Side-chain substitutions in a nanobody against an Actinomycetota toxin

The target was a toxin from Actinomycetota, or possibly one domain of it: MEVLRSAFRHGILTEDIHHAVRYSLVLEQIGEDPVRYLVLGPACSGRLLELVVLDRPQGPAVIHAMGMRPKYQRLLPKGGSR

The starting nanobody, numbered sequentially along its chain, was: QLQLQESGPGLVKPSETLSLTCTVSGGSISSRLLSWGWIRQPPGKGLEWIGDIEPSGSTNYNPSLENRVTISVDTSKNQFSLKLSSVTAADTAVYYCARTNVYNTSRLAGHVRGQGTLVTVSS

The two are predicted to dock like this:
Amino acid sequence: MEVLRSAFRHGILTEDIHHAVRYSLVLEQIGEDPVRYLVLGPACSGRLLELVVLDRPQGPAVIHAMGMRPKYQRLLPKGGSR
Amino acid sequence: QLQLQESGPGLVKPSETLSLTCTVSGGSISSRLLSWGWIRQPPGKGLEWIGDIEPSGSTNYNPSLENRVTISVDTSKNQFSLKLSSVTAADTAVYYCARTNVYNTSRLAGHVRGQGTLVTVSS
Repeated sequence: MEVLRSAFRHGILTEDIHHAVRYSLVLEQIGEDPVRYLVLGPACSGRLLELVVLDRPQGPAVIHAMGMRPKYQRLLPKGGSR
Repeated sequence: QLQLQESGPGLVKPSETLSLTCTVSGGSISSRLLSWGWIRQPPGKGLEWIGDIEPSGSTNYNPSLENRVTISVDTSKNQFSLKLSSVTAADTAVYYCARTNVYNTSRLAGHVRGQGTLVTVSS
């Protein structure tokens, strides 16, 4: 998956972006024209990230990545606390 | 909110074909990011990955089942399906449809999974 320059503005490493996509917990459509997905998943350390993935004709691309904000906690699968 | 719902006969005779459909609502089946699959759980046993289909139309099947499995997509109905031929009592299980992304290599990891439907193979 391609990672665009805009995805690096919050200092998230490419390796952690790829890990968060690979082991993603949430994938929700959040826009259209073009289609955009919110992806929530762990970095290699287990830190949760939020990503925005653009569904382009030439292939999907990560356009935004940062540490997951608390407002997205409700979207995660229910499980043990902590 | 994306939802998946399995449908199909709950009872199938030995040697016949098990046929299930998964209806997707709250999202499009056509995304280049998504993969669509089937998992089953025989009574009292663990989950078994059956296979999945990618946006390209490429299928990936469990090698132990691949001679009997067909997974297909109907984009006009926002559905995908499972056909499992020549069934036996060993194919009795709860069948789940699932969604994941094309970059996820875990065969049992589904982000969204249906409620499951029991299919019994019996005379």

Nothing was measured in a laboratory: the structures were predicted, and every effect was judged by computation.

1. We begin in the binder's CDR1 loop with L34W, which reduced predicted binding relative to the start. Tryptophan is much bulkier than leucine, but neither version could be placed reliably on the target, so we cannot point to a clash. The start remained the working design.

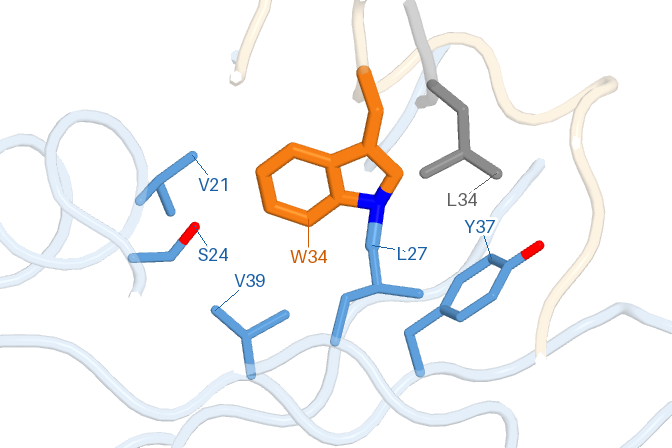
L34W near target Leu27, Tyr37 and Val39, with the old side chain gray, the new one orange and target residues blue. The close-ups each come from a single predicted structure, whose polar contacts are dashed; only those that persist from model to model count as bonds in the text.

2. The next design paired L34N with Y103M in CDR3, and predicted affinity declined. One substitution made a hydrophobic position polar, and the other removed an aromatic ring. With no trustworthy pose and two changes at once, neither could be blamed, and both were dropped.

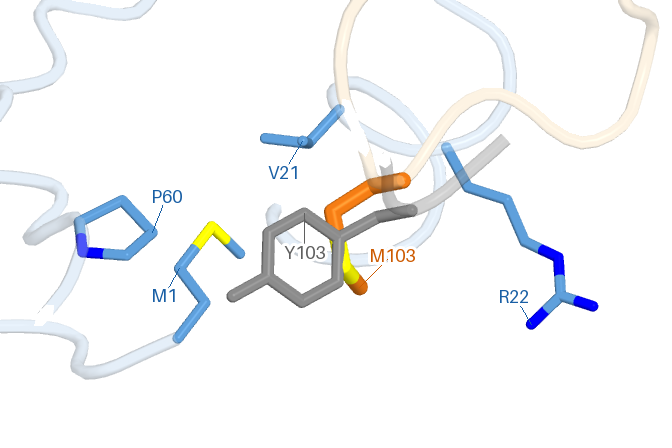
Y103M with target Met1, Val21, Arg22 and Pro60.

3. Variant Y103K was modelled as a poorer binder than the start. It traded the ring for a flexible, positively charged chain, but the docking was again too uncertain to explain the loss. The binder kept Tyr103.

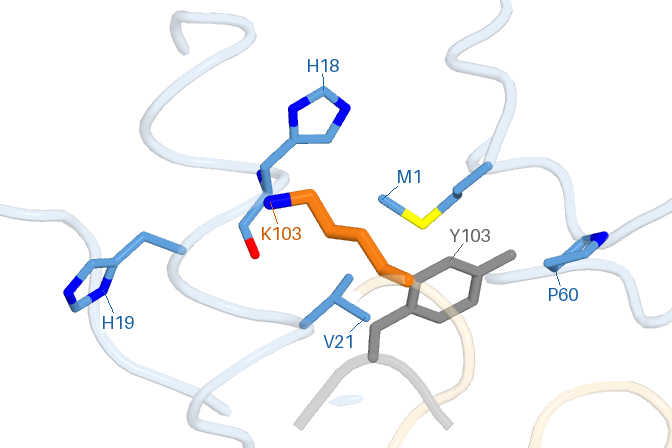
Y103K with target Met1, His18, His19, Val21 and Pro60.

4. R99K, in CDR3, made the binder less sticky toward the target in the prediction. Lysine keeps arginine's charge while offering fewer ways to hydrogen-bond, though without a dependable pose we cannot say whether that mattered. Arg99 stayed.

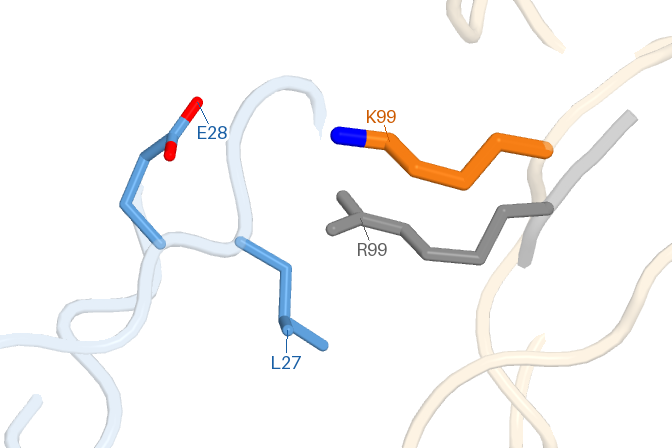
R99K beside target Leu27 and Glu28.

5. What S31G did to predicted binding was improve it, and this became the working design. The nanobody now had a well-defined placement, with Gly31 in CDR1 just grazing target Tyr37 and Asp55. Such light contact explains little; perhaps glycine's backbone freedom helped the loop settle at this stage.

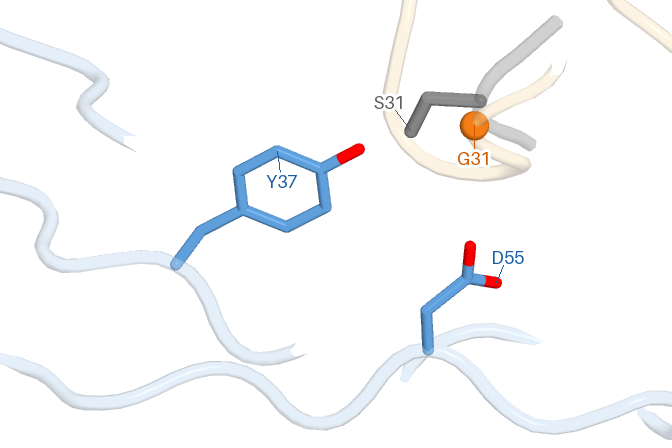
S31G beside target Tyr37 and Asp55.

6. With N104Q in CDR3, computed affinity rose. Asn104 had only brushed target Arg22 and Ser24, whereas Gln104 hydrogen-bonded to both the backbone and the side chain of Ser24. The binder's neighbouring Thr105 also gained a main-chain hydrogen bond with the backbone of target Arg22. One extra methylene probably brought the amide within reach of its partners, and the substitution was carried forward.

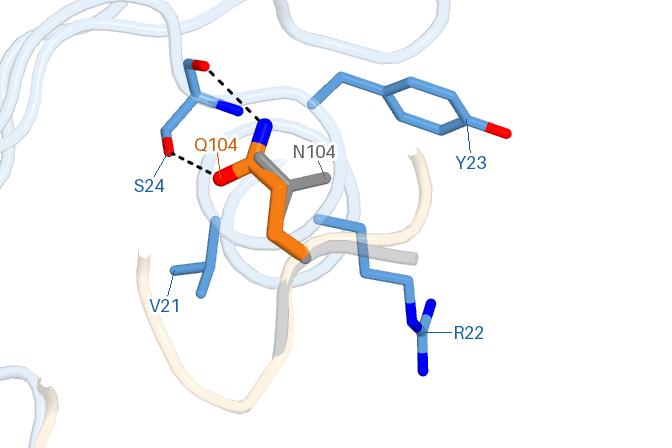
N104Q along target Val21, Arg22, Tyr23 and Ser24.

7. Variant L34E behaved as a far weaker binder in the prediction and was discarded. Like leucine, Glu34 lay against target Leu27 and Tyr37, and it even added a hydrogen bond to Tyr37. Elsewhere, binder Tyr103 gained contact with target Pro60, while binder Arg32 lost its packing against target Arg56 and Pro57. The new bond probably could not repay the cost of putting a charge on a hydrophobic patch.

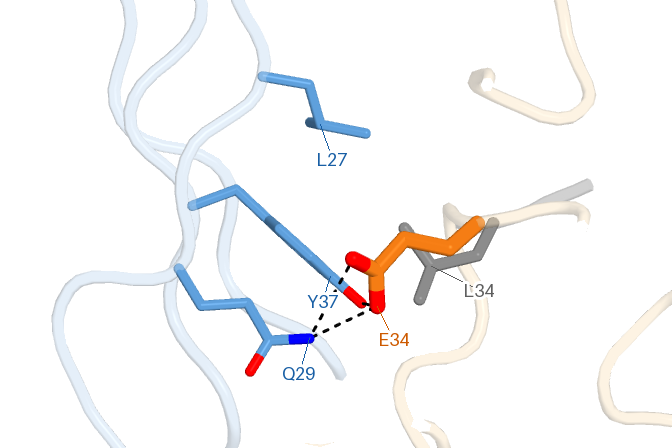
L34E with target Leu27, Gln29 and Tyr37.

8. G27L, in CDR1, loosened the binder's predicted hold. Gly27 had made no consistent contact, and the new leucine reached target Gln29, but binder His111 lost its packing against target Val26. Gaining a contact at the edge may have disturbed a more useful one. Glycine was retained.

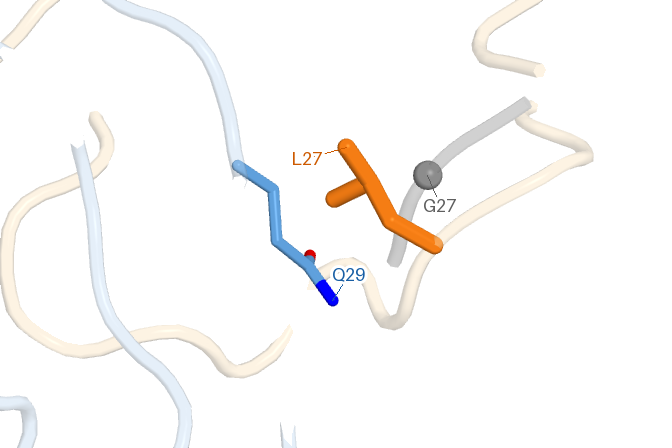
G27L beside target Gln29.

9. The effect of H111D, in CDR3, was to reduce predicted binding sharply. His111 had hydrogen-bonded to target Ser24 and rested along the strand formed by Leu25, Val26 and Leu27. With aspartate, no reliable pose remained. A short, charged side chain presumably could not replace a ring that both bonded and packed, so His111 stayed.

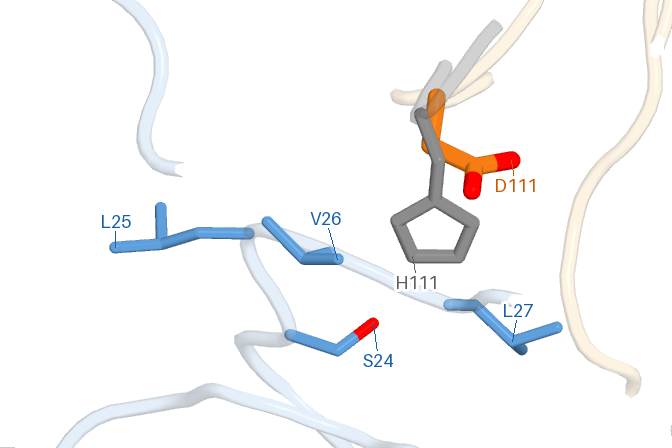
H111D along target Ser24, Leu25, Val26 and Leu27.

10. For N101L, also in CDR3, expected affinity fell far below that of the working design. Asn101 had hydrogen-bonded to the target's Val21 backbone and to its Ser24. Leucine is similar in size, but its side chain can make neither bond, which may be why the docking became uncertain. It was not kept.

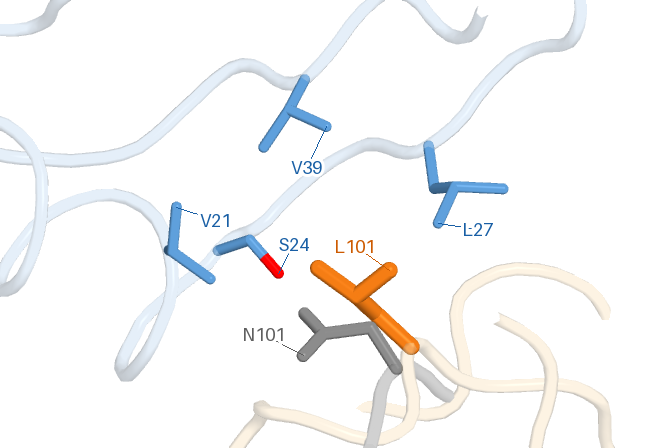
N101L among target Val21, Ser24, Leu27 and Val39.

11. The design combining G31L, Y103M and Q104S was modelled as a severely compromised binder, with no dependable placement, and was dropped. It added bulk near target Asp55, removed the ring that lay on target Met1 and Val21, and shortened the side chain that reached target Ser24. Any of these could have contributed.

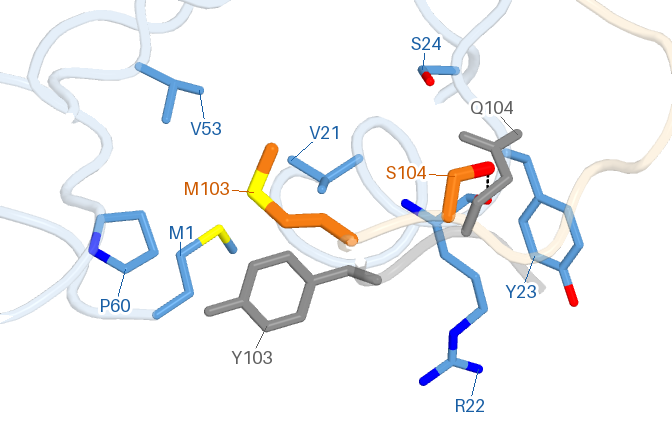
Y103M and Q104S with target Met1, Val21, Ser24 and Pro60.

12. R32S, in CDR1, left the binder less sticky in the prediction. Arg32 had formed a salt bridge with target Asp55, hydrogen-bonded to the Arg56 backbone, and lain against both residues as well as Pro57 and Pro60. Serine held only Asp55, through backbone and side-chain hydrogen bonds. Binder Tyr103 gained contact with target Pro60, but that apparently did not make up for the losses, and the working design was unchanged.

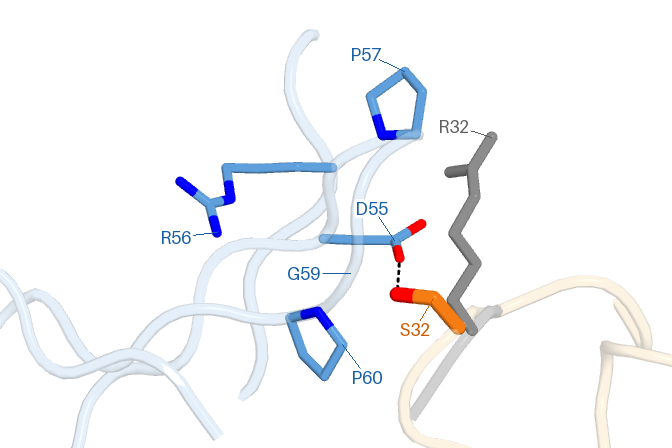
R32S with target Asp55, Arg56, Pro57, Gly59 and Pro60.

13. T105V, in CDR3, improved predicted binding and was adopted. Valine kept threonine's backbone-to-backbone hydrogen bond with target Arg22 and its packing against the helical residues Arg22 and Tyr23, while giving up a side-chain bond to the Arg22 backbone. The two side chains have nearly the same shape, so a methyl group seemed to suit this spot better than a hydroxyl, which must shed water on binding.

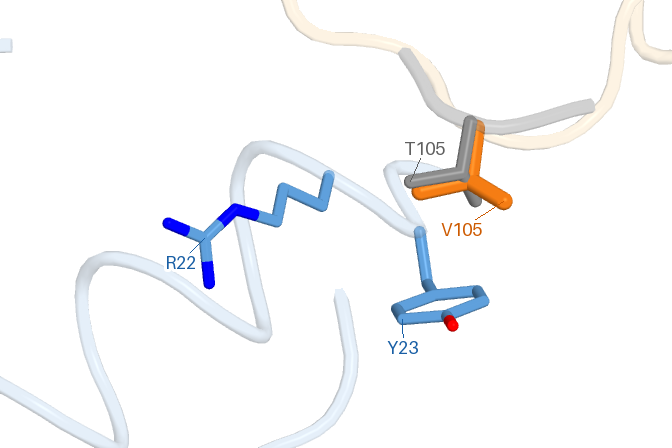
T105V beside target Arg22 and Tyr23.

14. With R32T, L33F and V102R together, computed affinity increased, giving a new working design. Thr32 gave up the salt bridge but hydrogen-bonded to target Asp55 and the Arg56 backbone, and sat against Pro57 and Gly59. Binder Leu33 had touched target Leu27, Tyr37, Val53 and Pro60; Phe33 kept these, reached Met1, Val21 and Val39, and made a backbone hydrogen bond to Asp55. In CDR3, Arg102 skimmed target Pro60 where valine had made no lasting contact, and Tyr103 also gained that proline. Fuller occupation of a hydrophobic pocket is a plausible explanation, but none of the three substitutions was tested alone.

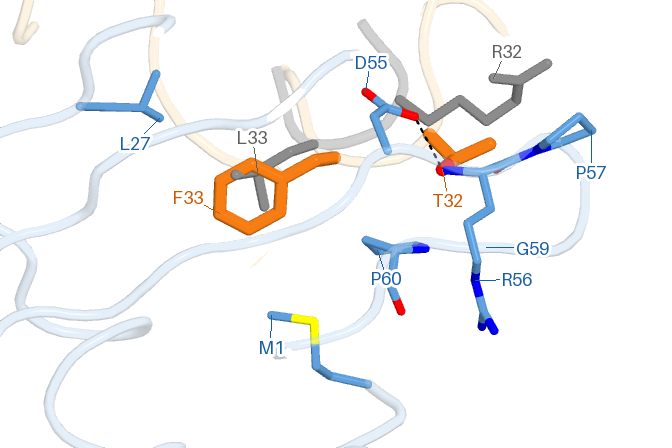
L33F and R32T with target Met1, Leu27, Asp55, Arg56, Pro57, Gly59 and Pro60.

15. Variant G31S was predicted to bind about as well as the working design. Restoring serine turned a glancing contact with target Asp55 into a hydrogen bond, whose value may have been offset by lost flexibility or hydration. Glycine's earlier advantage was not evident in this background, but the working design stayed as it was.

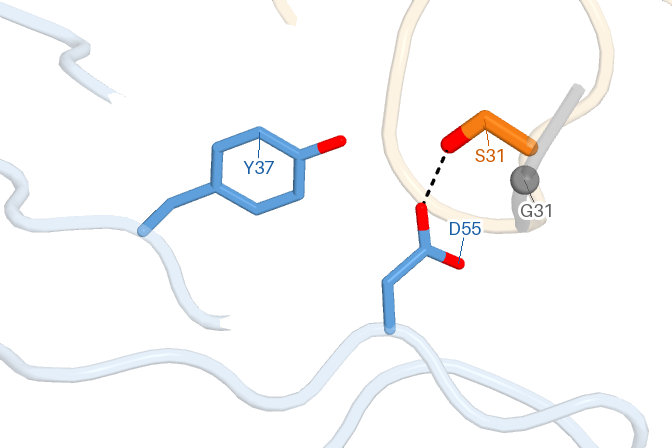
G31S beside target Tyr37 and Asp55.

16. Together, G31K, L34F and T100M weakened the predicted grip and were set aside. Lys31 leaned on target Val35 and Asp55, Phe34 kept leucine's partners, and Met100 in CDR3 lost threonine's faint contact with target Leu27. Elsewhere, binder Phe33 and Asn101 lost their contacts with target Val21, and binder Arg99 lost its hydrogen bond to the Leu27 backbone. The combined bulk may have nudged the loops out of position.

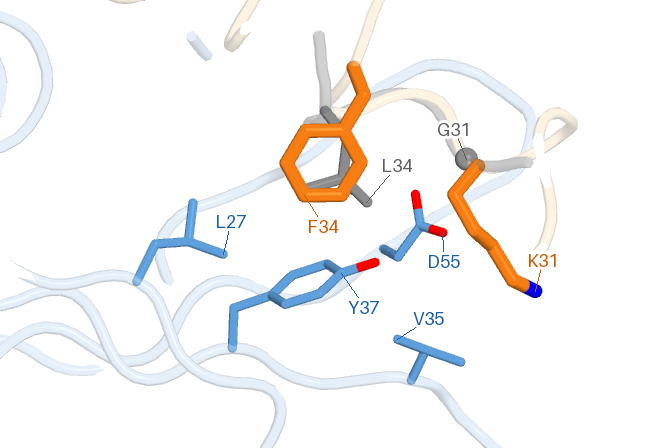
L34F and G31K with target Leu27, Val35, Tyr37 and Asp55.

17. Pairing G31S with S106N in CDR3 improved modelled binding, and both were carried forward. Ser31 again hydrogen-bonded to target Asp55. Binder Ser106 had grazed target Arg22 and Tyr23, and Asn106 grazed only Arg22. Since G31S alone had been neutral, the gain seemed to need Asn106, by itself or with Ser31, although the contacts did not show why.

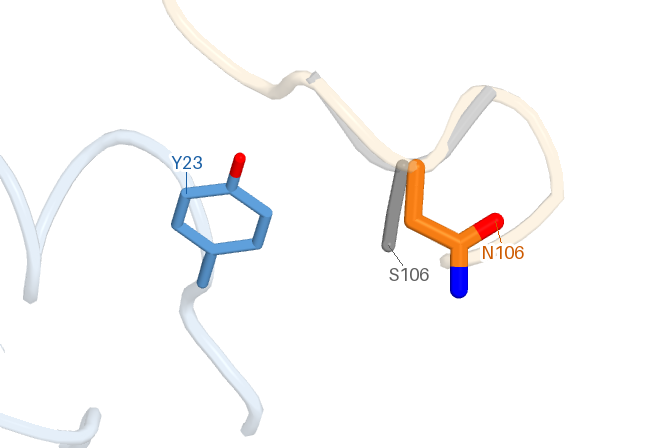
S106N beside target Tyr23.

18. With A109S, in CDR3, predicted affinity was essentially unchanged. Alanine and serine both made only marginal contact with target Ser24, so the hydroxyl found no evident role. Binder His111 lost packing against target Ser24 and Leu25 at no clear cost. The working design kept Ala109.

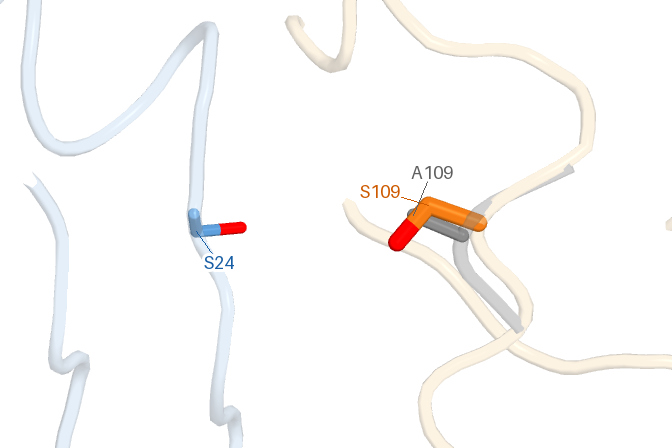
A109S beside target Ser24.

19. Variant Y103A behaved as a weaker binder in the prediction and was not kept. Tyr103 had covered target Met1, Val21 and Pro60, whereas alanine scarcely reached Val21 and Arg22. Losing the ring probably left that hydrophobic surface poorly covered.

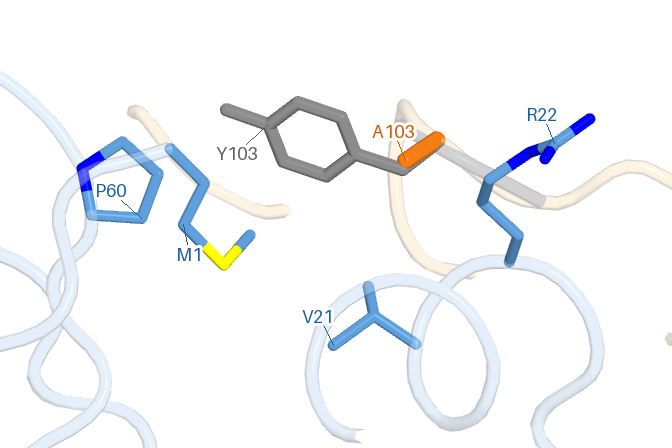
Y103A with target Met1, Val21, Arg22 and Pro60.

The best overall was design 17, which differed from the start by R32T, L33F, V102R, N104Q, T105V and S106N. It had a confidently modelled interface and was predicted to bind far better than the start. Its sequence was: QLQLQESGPGLVKPSETLSLTCTVSGGSISSTFLSWGWIRQPPGKGLEWIGDIEPSGSTNYNPSLENRVTISVDTSKNQFSLKLSSVTAADTAVYYCARTNRYQVNRLAGHVRGQGTLVTVSS

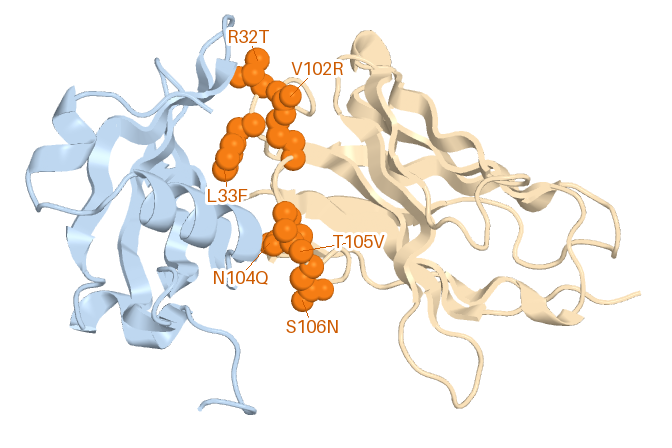
The final complex, with the target pale blue, the binder pale orange and the side chains that differ from the start as orange spheres.

So what did this target want? In CDR1, the predictions favored hydrophobic side chains over the target's strands: Phe33 in the pocket around target Leu27, Tyr37, Val39 and Val53, with binder Leu34 beside it. At position 32 they favored a residue that both bonded to target Asp55 and packed against the residues just beyond it, as arginine and threonine did. Position 31 accepted glycine or serine, depending on the background.

In CDR3, they favored Asn101, Gln104 and His111 as hydrogen-bonding partners for target Ser24 and the nearby backbone, with binder Arg99 reaching the backbone of target Leu27. Alongside that polar network, they preferred the binder's aromatic Tyr103 over target Met1, Val21 and Pro60, and its nonpolar Val105 against target Arg22 and Tyr23.

They disfavored a negative charge at binder position 34 or 111, leucine at 27 or 101, tryptophan at 34, lysine at 99 and loss of the ring at 103. An added contact was no guarantee of better predicted binding, particularly when established contacts were lost along the way.